Minibinder mutants against an RNA polymerase sigma factor

The target was an RNA polymerase sigma factor.

Target sequence: MTDKSLCDEIYFNEFYTTHIQSASNFAYYKSGDKNTALDLAQEAFIKIWENCSKIDFTKAKSYLFTVVNNLFLNKVKHEKVVFEYAKSSPYLDVNNQSPEYLLEEEEFKLKLKKAIEDLTEGEREVFLMNRIDGKKYREIAEILAISQKAVEKRMSLALKKLRTKIDGI

Starting binder: MKTIKENQKEWYKKVIKNAIKIAKENGLDEAAQKSLIRRNLILKDIIEEMLLSDEFFKERLKKILKRKKQ

The two are predicted to dock like this:
Amino acid sequence: MTDKSLCDEIYFNEFYTTHIQSASNFAYYKSGDKNTALDLAQEAFIKIWENCSKIDFTKAKSYLFTVVNNLFLNKVKHEKVVFEYAKSSPYLDVNNQSPEYLLEEEEFKLKLKKAIEDLTEGEREVFLMNRIDGKKYREIAEILAISQKAVEKRMSLALKKLRTKIDGI
Amino acid sequence: MKTIKENQKEWYKKVIKNAIKIAKENGLDEAAQKSLIRRNLILKDIIEEMLLSDEFFKERLKKILKRKKQ
Repeated sequence: MTDKSLCDEIYFNEFYTTHIQSASNFAYYKSGDKNTALDLAQEAFIKIWENCSKIDFTKAKSYLFTVVNNLFLNKVKHEKVVFEYAKSSPYLDVNNQSPEYLLEEEEFKLKLKKAIEDLTEGEREVFLMNRIDGKKYREIAEILAISQKAVEKRMSLALKKLRTKIDGI
Repeated sequence: MKTIKENQKEWYKKVIKNAIKIAKENGLDEAAQKSLIRRNLILKDIIEEMLLSDEFFKERLKKILKRKKQ
């Protein structure tokens, strides 16, 4: 049994350093936007720090992902009117007049990014948690608070959609 | 205590290990396995482009630790 507490700066620093990347990734899997993802992750760690005495250290990782998910859902609620306003960002594909041999790899990277963005939130988070974070379906189910069969279904749908666009995935 | 950079290095290795595991579980030949590894590493690079320097995360951590606990 451990006496570690998130209220101790040493253990909170370790917790933050250990999990900031995966929390930011998770927020990106949900939002599809870098700055949103970094801000959601930051807000989640703030909530954990401010409420550290109420959090069981052994459950802190699971709680972190729950907080990120809840913050995302609240953000979507508040942005339902603003969503149309923020979606135009035309400068993503500008000014990459690289040599032609590099263009093929950049085109593939953009194609893959687009395919990931076209997945639903649920499909994207399951696919990327499994492939990139290496999480097993049972672990993903626990994090997302859904059944393992639901995780399997989301993964199947994600792969089906991706394979229409991307060979070898 | 591991740094953020050390954790990212471990993440890179886990992506490769996981891709190899998936390839073996699905009976992929050598060419298909190499393709899967390459694609998962490109996926990691796409996600990693969100990453900022260790200094960025250190400054954000400092701001958190200054906040009042409840």

All structures and effects described here were computed, and none was measured by experiment.

The first mutant changed binder Leu61 to Val. In helix 3, the leucine had rested against target Phe12, Asn13 and Tyr16. The predicted call was that the edit did essentially nothing to binding, and the starting sequence remained the working design. Valine reached the same residues, which suggested that a smaller hydrophobic side chain could cover this aromatic patch, although the salt bridge from binder Arg60 to target Asp39 was lost.

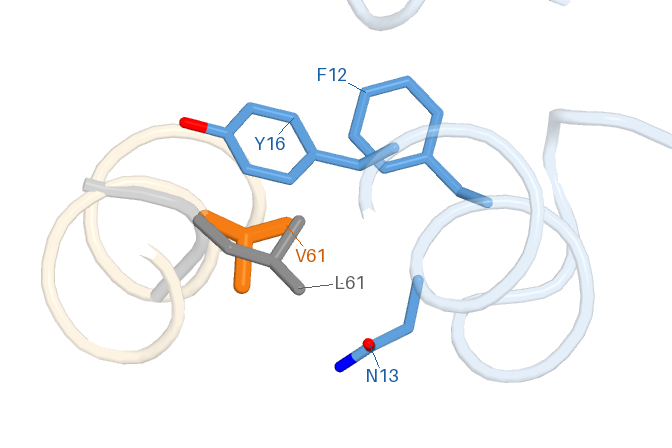
Binder Leu61 to Val, with the old side chain gray, the new one orange, and target Phe12, Asn13 and Tyr16 blue. The close-ups each come from a single predicted structure, whose polar contacts are dashed; the text counts only contacts that most of the models share.

The next mutant combined Ile4 to Asn with Ile42 to Arg. Binder Ile4, in helix 1, had touched target Thr17 and Ile20, while binder Ile42, in helix 2, had lain against target Phe108 and Lys109. In this variant, predicted recognition of the target was poorer, and neither edit was kept. The binder could not be placed reliably, so there were no new contacts to read. Both edits put polar groups where hydrophobic packing had been, and either could have been responsible.

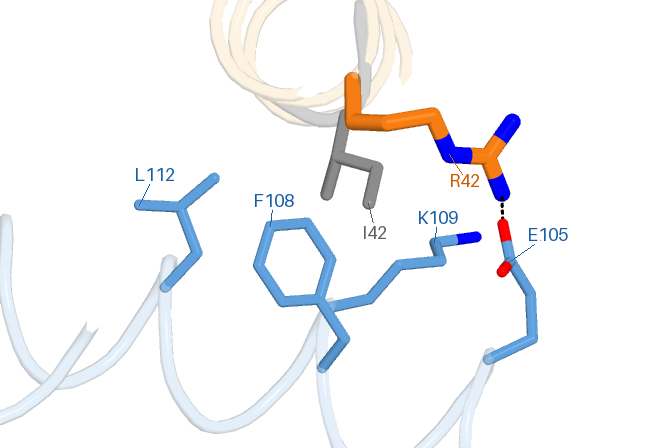
Binder Ile42 to Arg, with target Glu105, Phe108, Lys109 and Leu112.

Glu49 to Asp was paired with Ile64 to Met. Binder Glu49, in helix 2, had formed a salt bridge with target Lys109 and a backbone hydrogen bond to target Lys34. Binder Ile64, in helix 3, had sat among target Phe12, Tyr16, Gln42, Phe45, Ile46 and Trp49. The modelled interaction kept about the strength of the working design, which stayed unchanged. Aspartate preserved the salt bridge but not the hydrogen bond, and methionine met the same neighbors except Gln42. Conserving the charge at one site and the hydrophobic bulk at the other probably explained the tolerance.

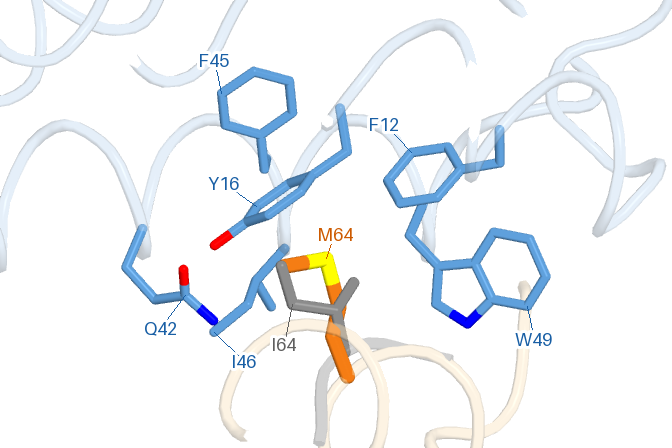
Binder Ile64 to Met, with target Phe12, Tyr16, Gln42, Phe45, Ile46 and Trp49.

Another mutant carried Leu51 to Phe and Leu65 to Lys. Binder Leu51, in the loop after helix 2, had touched target Gln21, and binder Leu65, in helix 3, had touched target Phe12 and Trp49. With these edits, the computed association seemed to improve greatly, and both entered the working design. Phe51 found no steady partner in this model, and binder Trp11 lost some of its contacts. Lys65 still lay against the aromatic rings, and it added a salt bridge to target Glu9 and a hydrogen bond to target Asn13. Lysine plausibly suited the rim of this patch, with its carbon chain on the rings and its charge among polar neighbors, but neither edit was tested alone.

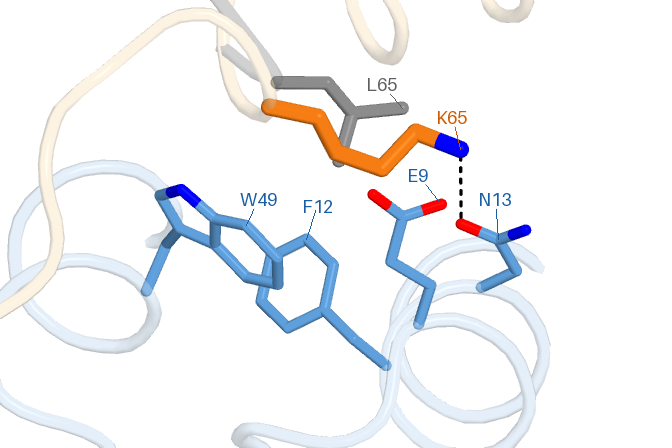
Binder Leu65 to Lys, with target Glu9, Phe12, Asn13 and Trp49.

In helix 1, binder Trp11 was changed to Lys. In the working design the tryptophan had leaned on target Ile132. The expected effect on affinity was strongly detrimental, and the edit was dropped. Lysine held no stable contact with the target. A flexible, charged chain was probably a poor substitute for a broad ring against an isoleucine.

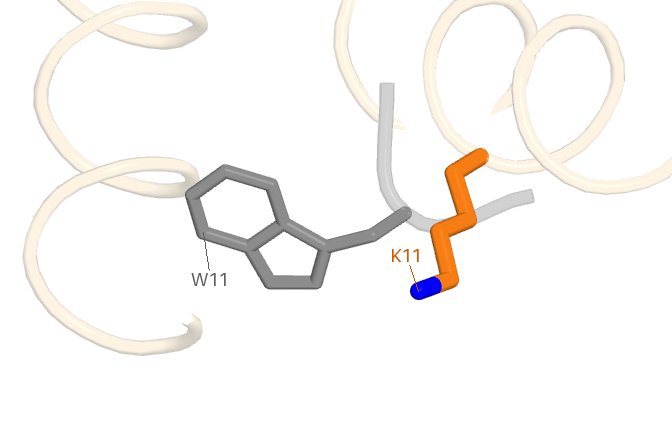
Binder Trp11 to Lys, with the old binder laid onto the new pose and no target residue near enough to be drawn.

Ile64 to Val came with Lys68 to Tyr. Binder Ile64 had occupied the largely aromatic pocket around target Phe12, Tyr16, Phe45 and Trp49, whereas Lys68, in the binder's tail, had only grazed target Glu50. The predicted call was sharply reduced binding, and both edits were discarded. No trustworthy bound arrangement emerged. Valine may have underfilled the pocket, but its effect could not be separated from that of the tyrosine.

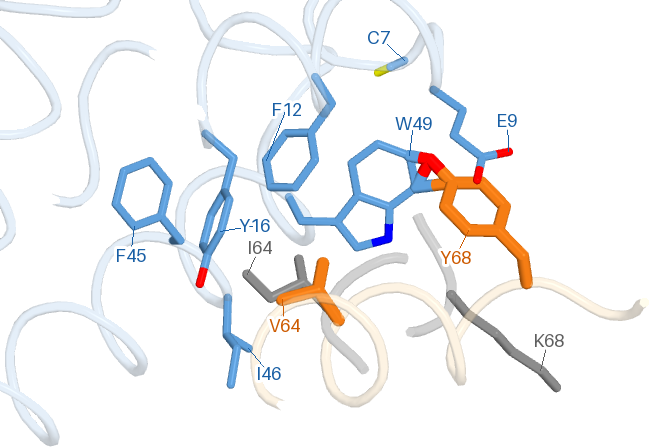
Binder Ile64 to Val and Lys68 to Tyr, with target Cys7, Glu9, Phe12, Tyr16, Phe45, Ile46 and Trp49.

The following mutant changed binder Asn7 to Gln. This helix 1 asparagine had no consistent target contact in the working design. In the Gln7 variant, predicted recognition was better, and it became the working design. Glutamine formed a hydrogen bond to the backbone of target Thr17, as asparagine had in the starting design, so its extra methylene may have brought that bond back within reach. Along the same stretch, binder Met1 gained contact with target Glu14, binder Trp11 with target Asp133, and binder Asn18 with the backbone of target Asn130.

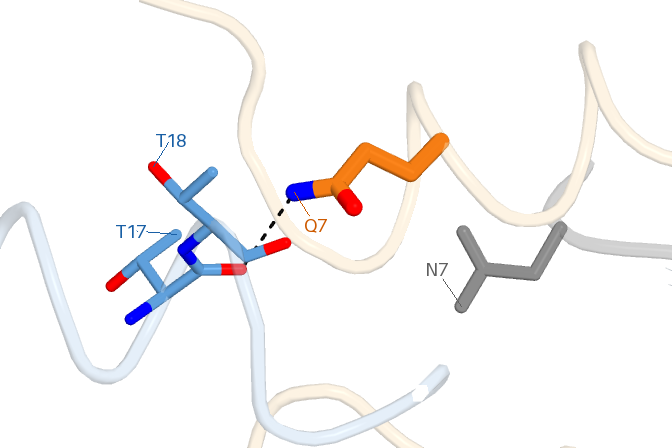
Binder Asn7 to Gln, with target Thr17 and Thr18 and the old binder laid onto the new pose.

Trp11 to Lys was then tried in this background. Here the binder's tryptophan had touched target Gln21, Ile132 and Asp133 and formed a hydrogen bond to the Ile132 backbone. The modelled interaction lost much of its strength against the working design, so tryptophan stayed. Lysine merely brushed target Asp133, apparently replacing neither the ring's packing surface nor its hydrogen bond.

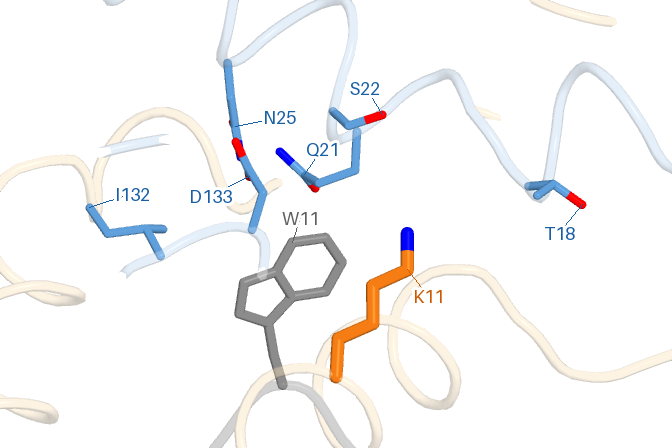
Binder Trp11 to Lys, with target Thr18, Gln21, Ser22, Asn25, Ile132 and Asp133.

Trp11 to Lys was also combined with Glu48 to Asn. Binder Trp11 had spanned target Gln21 and Ile132, while binder Glu48, in helix 2, had no regular partner on the target. With this pair, the computed association seemed to deteriorate severely, and the mutant was set aside. Neither new residue engaged the target steadily, and binder Ile4 and Gln8 lost their contacts too. Given the single mutant, removing the tryptophan was probably enough to explain the result.

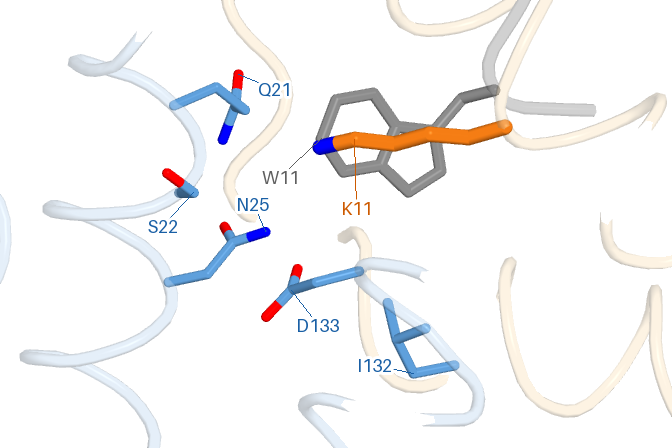
Binder Trp11 to Lys, with target Gln21, Ser22, Asn25, Ile132 and Asp133.

A further mutant joined Trp11 to Lys with Tyr12 to Lys. Unlike the tryptophan beside it in helix 1, binder Tyr12 had made no lasting target contact. The expected effect on affinity was strongly detrimental, and the working design stood. Neither lysine settled on the target, and binder Ile4 and Gln8 again let go. This fitted a role for Trp11 in anchoring helix 1 but said little about position 12.

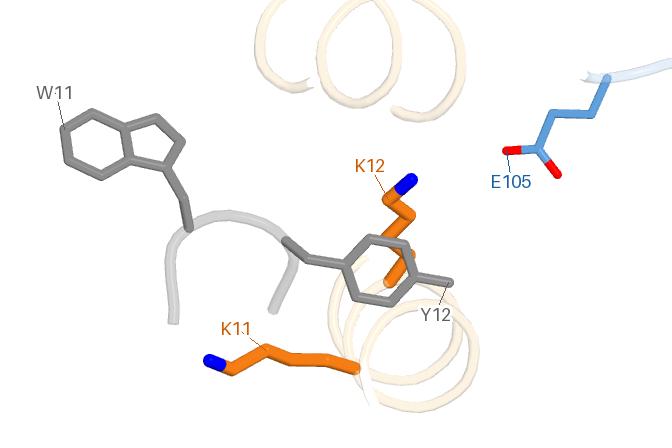
Binder Trp11 to Lys and Tyr12 to Lys, with target Glu105 and the old binder laid onto the new pose.

At the binder's N terminus, Met1 was changed to Tyr. The methionine had rested on target Glu14 and Thr17. The predicted call was reduced binding, and methionine was retained. Tyrosine touched the same residues, so the local contacts did not explain the decline. Farther away, binder Leu43, Ile46 and Lys69 each lost some packing.

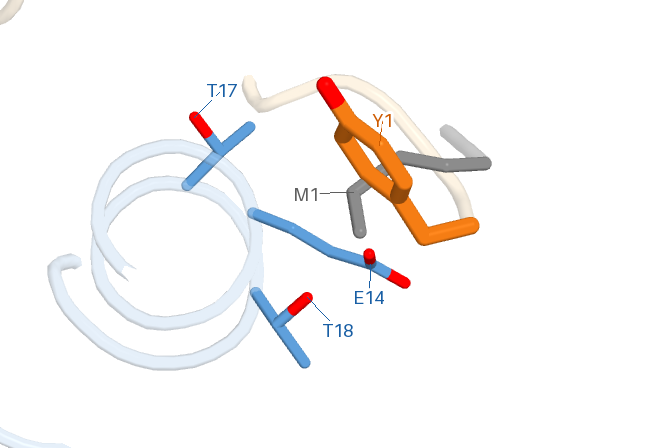
Binder Met1 to Tyr, with target Glu14, Thr17 and Thr18.

Ser35 to Arg was tested with Leu61 to Val. Binder Ser35, in helix 2, had just reached target Gly168, and binder Leu61 had covered target Phe12, Asn13 and Tyr16. In this variant, predicted recognition was poorer, and neither edit was carried forward. Arginine only skimmed target Asp167 and Gly168, valine lost target Asn13, and binder Asn40 lost its hydrogen bond to target Arg131. The earlier tolerance of Val61 cast suspicion on the arginine, although the background had changed since that test.

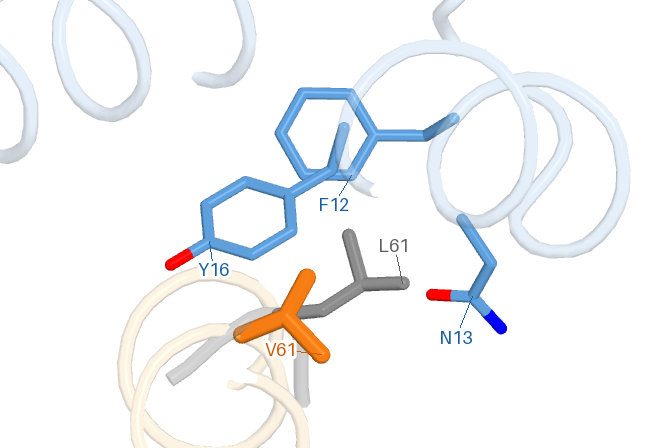
Binder Leu61 to Val, with target Phe12, Asn13 and Tyr16.

Ile42 to Arg was next made alone. This isoleucine in binder helix 2 had nestled against target Phe108, Lys109 and Leu112. The modelled interaction lost strength against the working design, and the edit was not kept. Arginine stayed on Phe108 and formed a salt bridge with target Glu105, but it gave up Lys109 and Leu112, and binder Ile4 and Gln8 lost their contacts. The new charge pair apparently did not repay the lost hydrophobic packing.

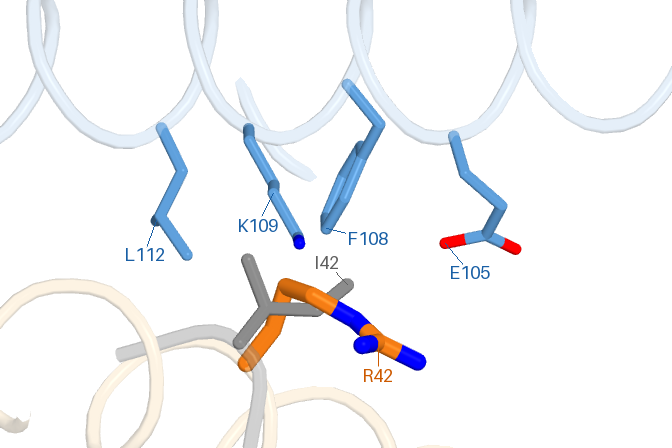
Binder Ile42 to Arg, with target Glu105, Phe108, Lys109 and Leu112.

Another mutant held Ile64 to Thr and Lys69 to Met. Binder Ile64 had filled the aromatic pocket, while Lys69, in the binder's tail, had touched target Cys7, Trp49 and Cys52 and formed a hydrogen bond to the Cys7 backbone. With these edits, the computed association seemed to deteriorate, and both were dropped. Threonine kept target Phe12, Phe45 and Ile46 but lost Tyr16, Gln42 and Trp49, and methionine had no steady partner. A smaller, more polar residue in the pocket and the loss of the lysine's amino group could each have contributed.

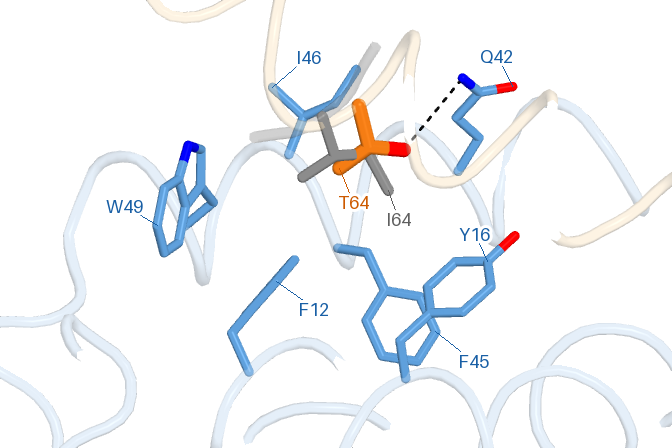
Binder Ile64 to Thr, with target Phe12, Tyr16, Gln42, Phe45, Ile46 and Trp49.

Binder Ile46 to Phe was coupled with Arg60 to Thr. The isoleucine, in helix 2, had fitted against target Lys109, Leu112 and Lys113. The arginine, in helix 3, had made packing contacts and hydrogen bonds with target Leu38 and Gln42 and a salt bridge with target Asp39. The expected effect on affinity was strongly detrimental, and neither edit was adopted. The binder's position was too uncertain to assign contacts. Phenylalanine may have crowded its site, threonine may have been too short for the arginine's partners, or both.

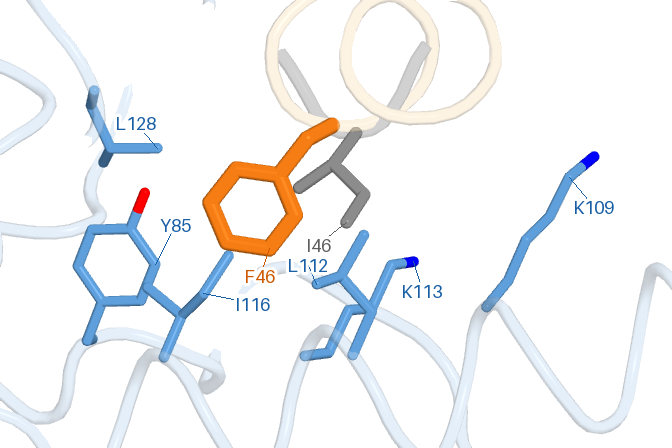
Binder Ile46 to Phe, with target Tyr85, Lys109, Leu112, Lys113, Ile116 and Leu128.

Asn18 to His was tried with Lys69 to Met. Binder Asn18, in helix 1, had formed a hydrogen bond to the backbone of target Asn130, and binder Lys69 had held the tail against target Cys7, Trp49 and Cys52. The predicted call was reduced binding, and the working design was unchanged. Histidine preserved the hydrogen bond and added contact with target Arg131 and Gly134, while methionine again failed to engage. The lost tail contacts seemed the likelier cause, though Lys69 to Met was never tested alone.

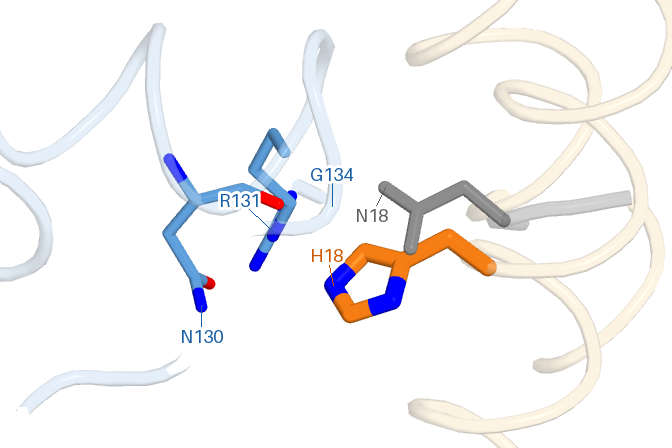
Binder Asn18 to His, with target Asn130, Arg131 and Gly134.

The highest-ranked design in the series carried Asn7 to Gln, Leu51 to Phe and Leu65 to Lys. It was predicted to bind far better than the start, and its interface was modelled with confidence.

Final binder: MKTIKEQQKEWYKKVIKNAIKIAKENGLDEAAQKSLIRRNLILKDIIEEMFLSDEFFKERLKKIKKRKKQ

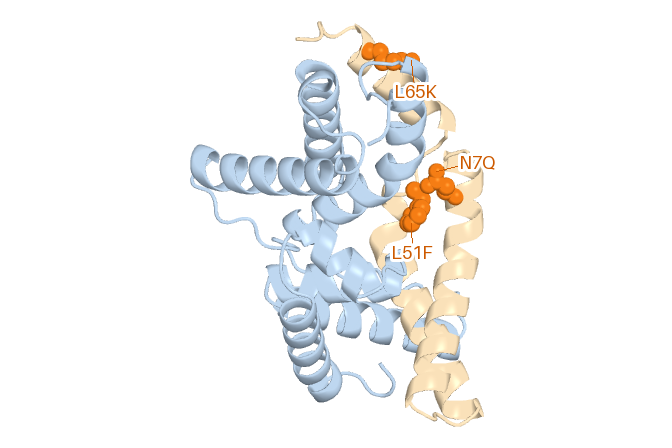
The whole final complex, with the target pale blue, the binder pale orange, and the side chains that differ from the start as orange spheres.

Taken together, the predictions favored hydrophobic anchors on all three binder helices, bordered by polar side chains long enough to reach their partners. In helix 1, they favored Trp11 against target Gln21, Ile132 and Asp133, supported by Gln7 at the backbone of target Thr17, with methionine preferred to tyrosine at the N terminus. In helix 2, they favored aliphatic Ile42 against target Phe108 and Leu112, with binder Leu43, Ile46 and Ile47 continuing that nonpolar face in the model.

In helix 3, the predictions accepted Leu or Val at position 61 and Ile or Met in the aromatic pocket at position 64. The largest predicted gain came jointly from Lys65, beside target Glu9 and Asn13, and Phe51, which touched target Gln21 in the final model. The best design also retained Arg60 opposite target Asp39 and Lys69 at the backbone of target Cys7.

The predictions argued most clearly against lysine at binder position 11, and also against arginine at position 42, despite its salt bridge. Smaller residues at position 64, phenylalanine at 46, and the removal of Ile4, Arg60 or Lys69 all appeared in disfavored mutants, though only alongside other edits. On this target, they seemed to favor a new charge where it left the existing hydrophobic packing in place.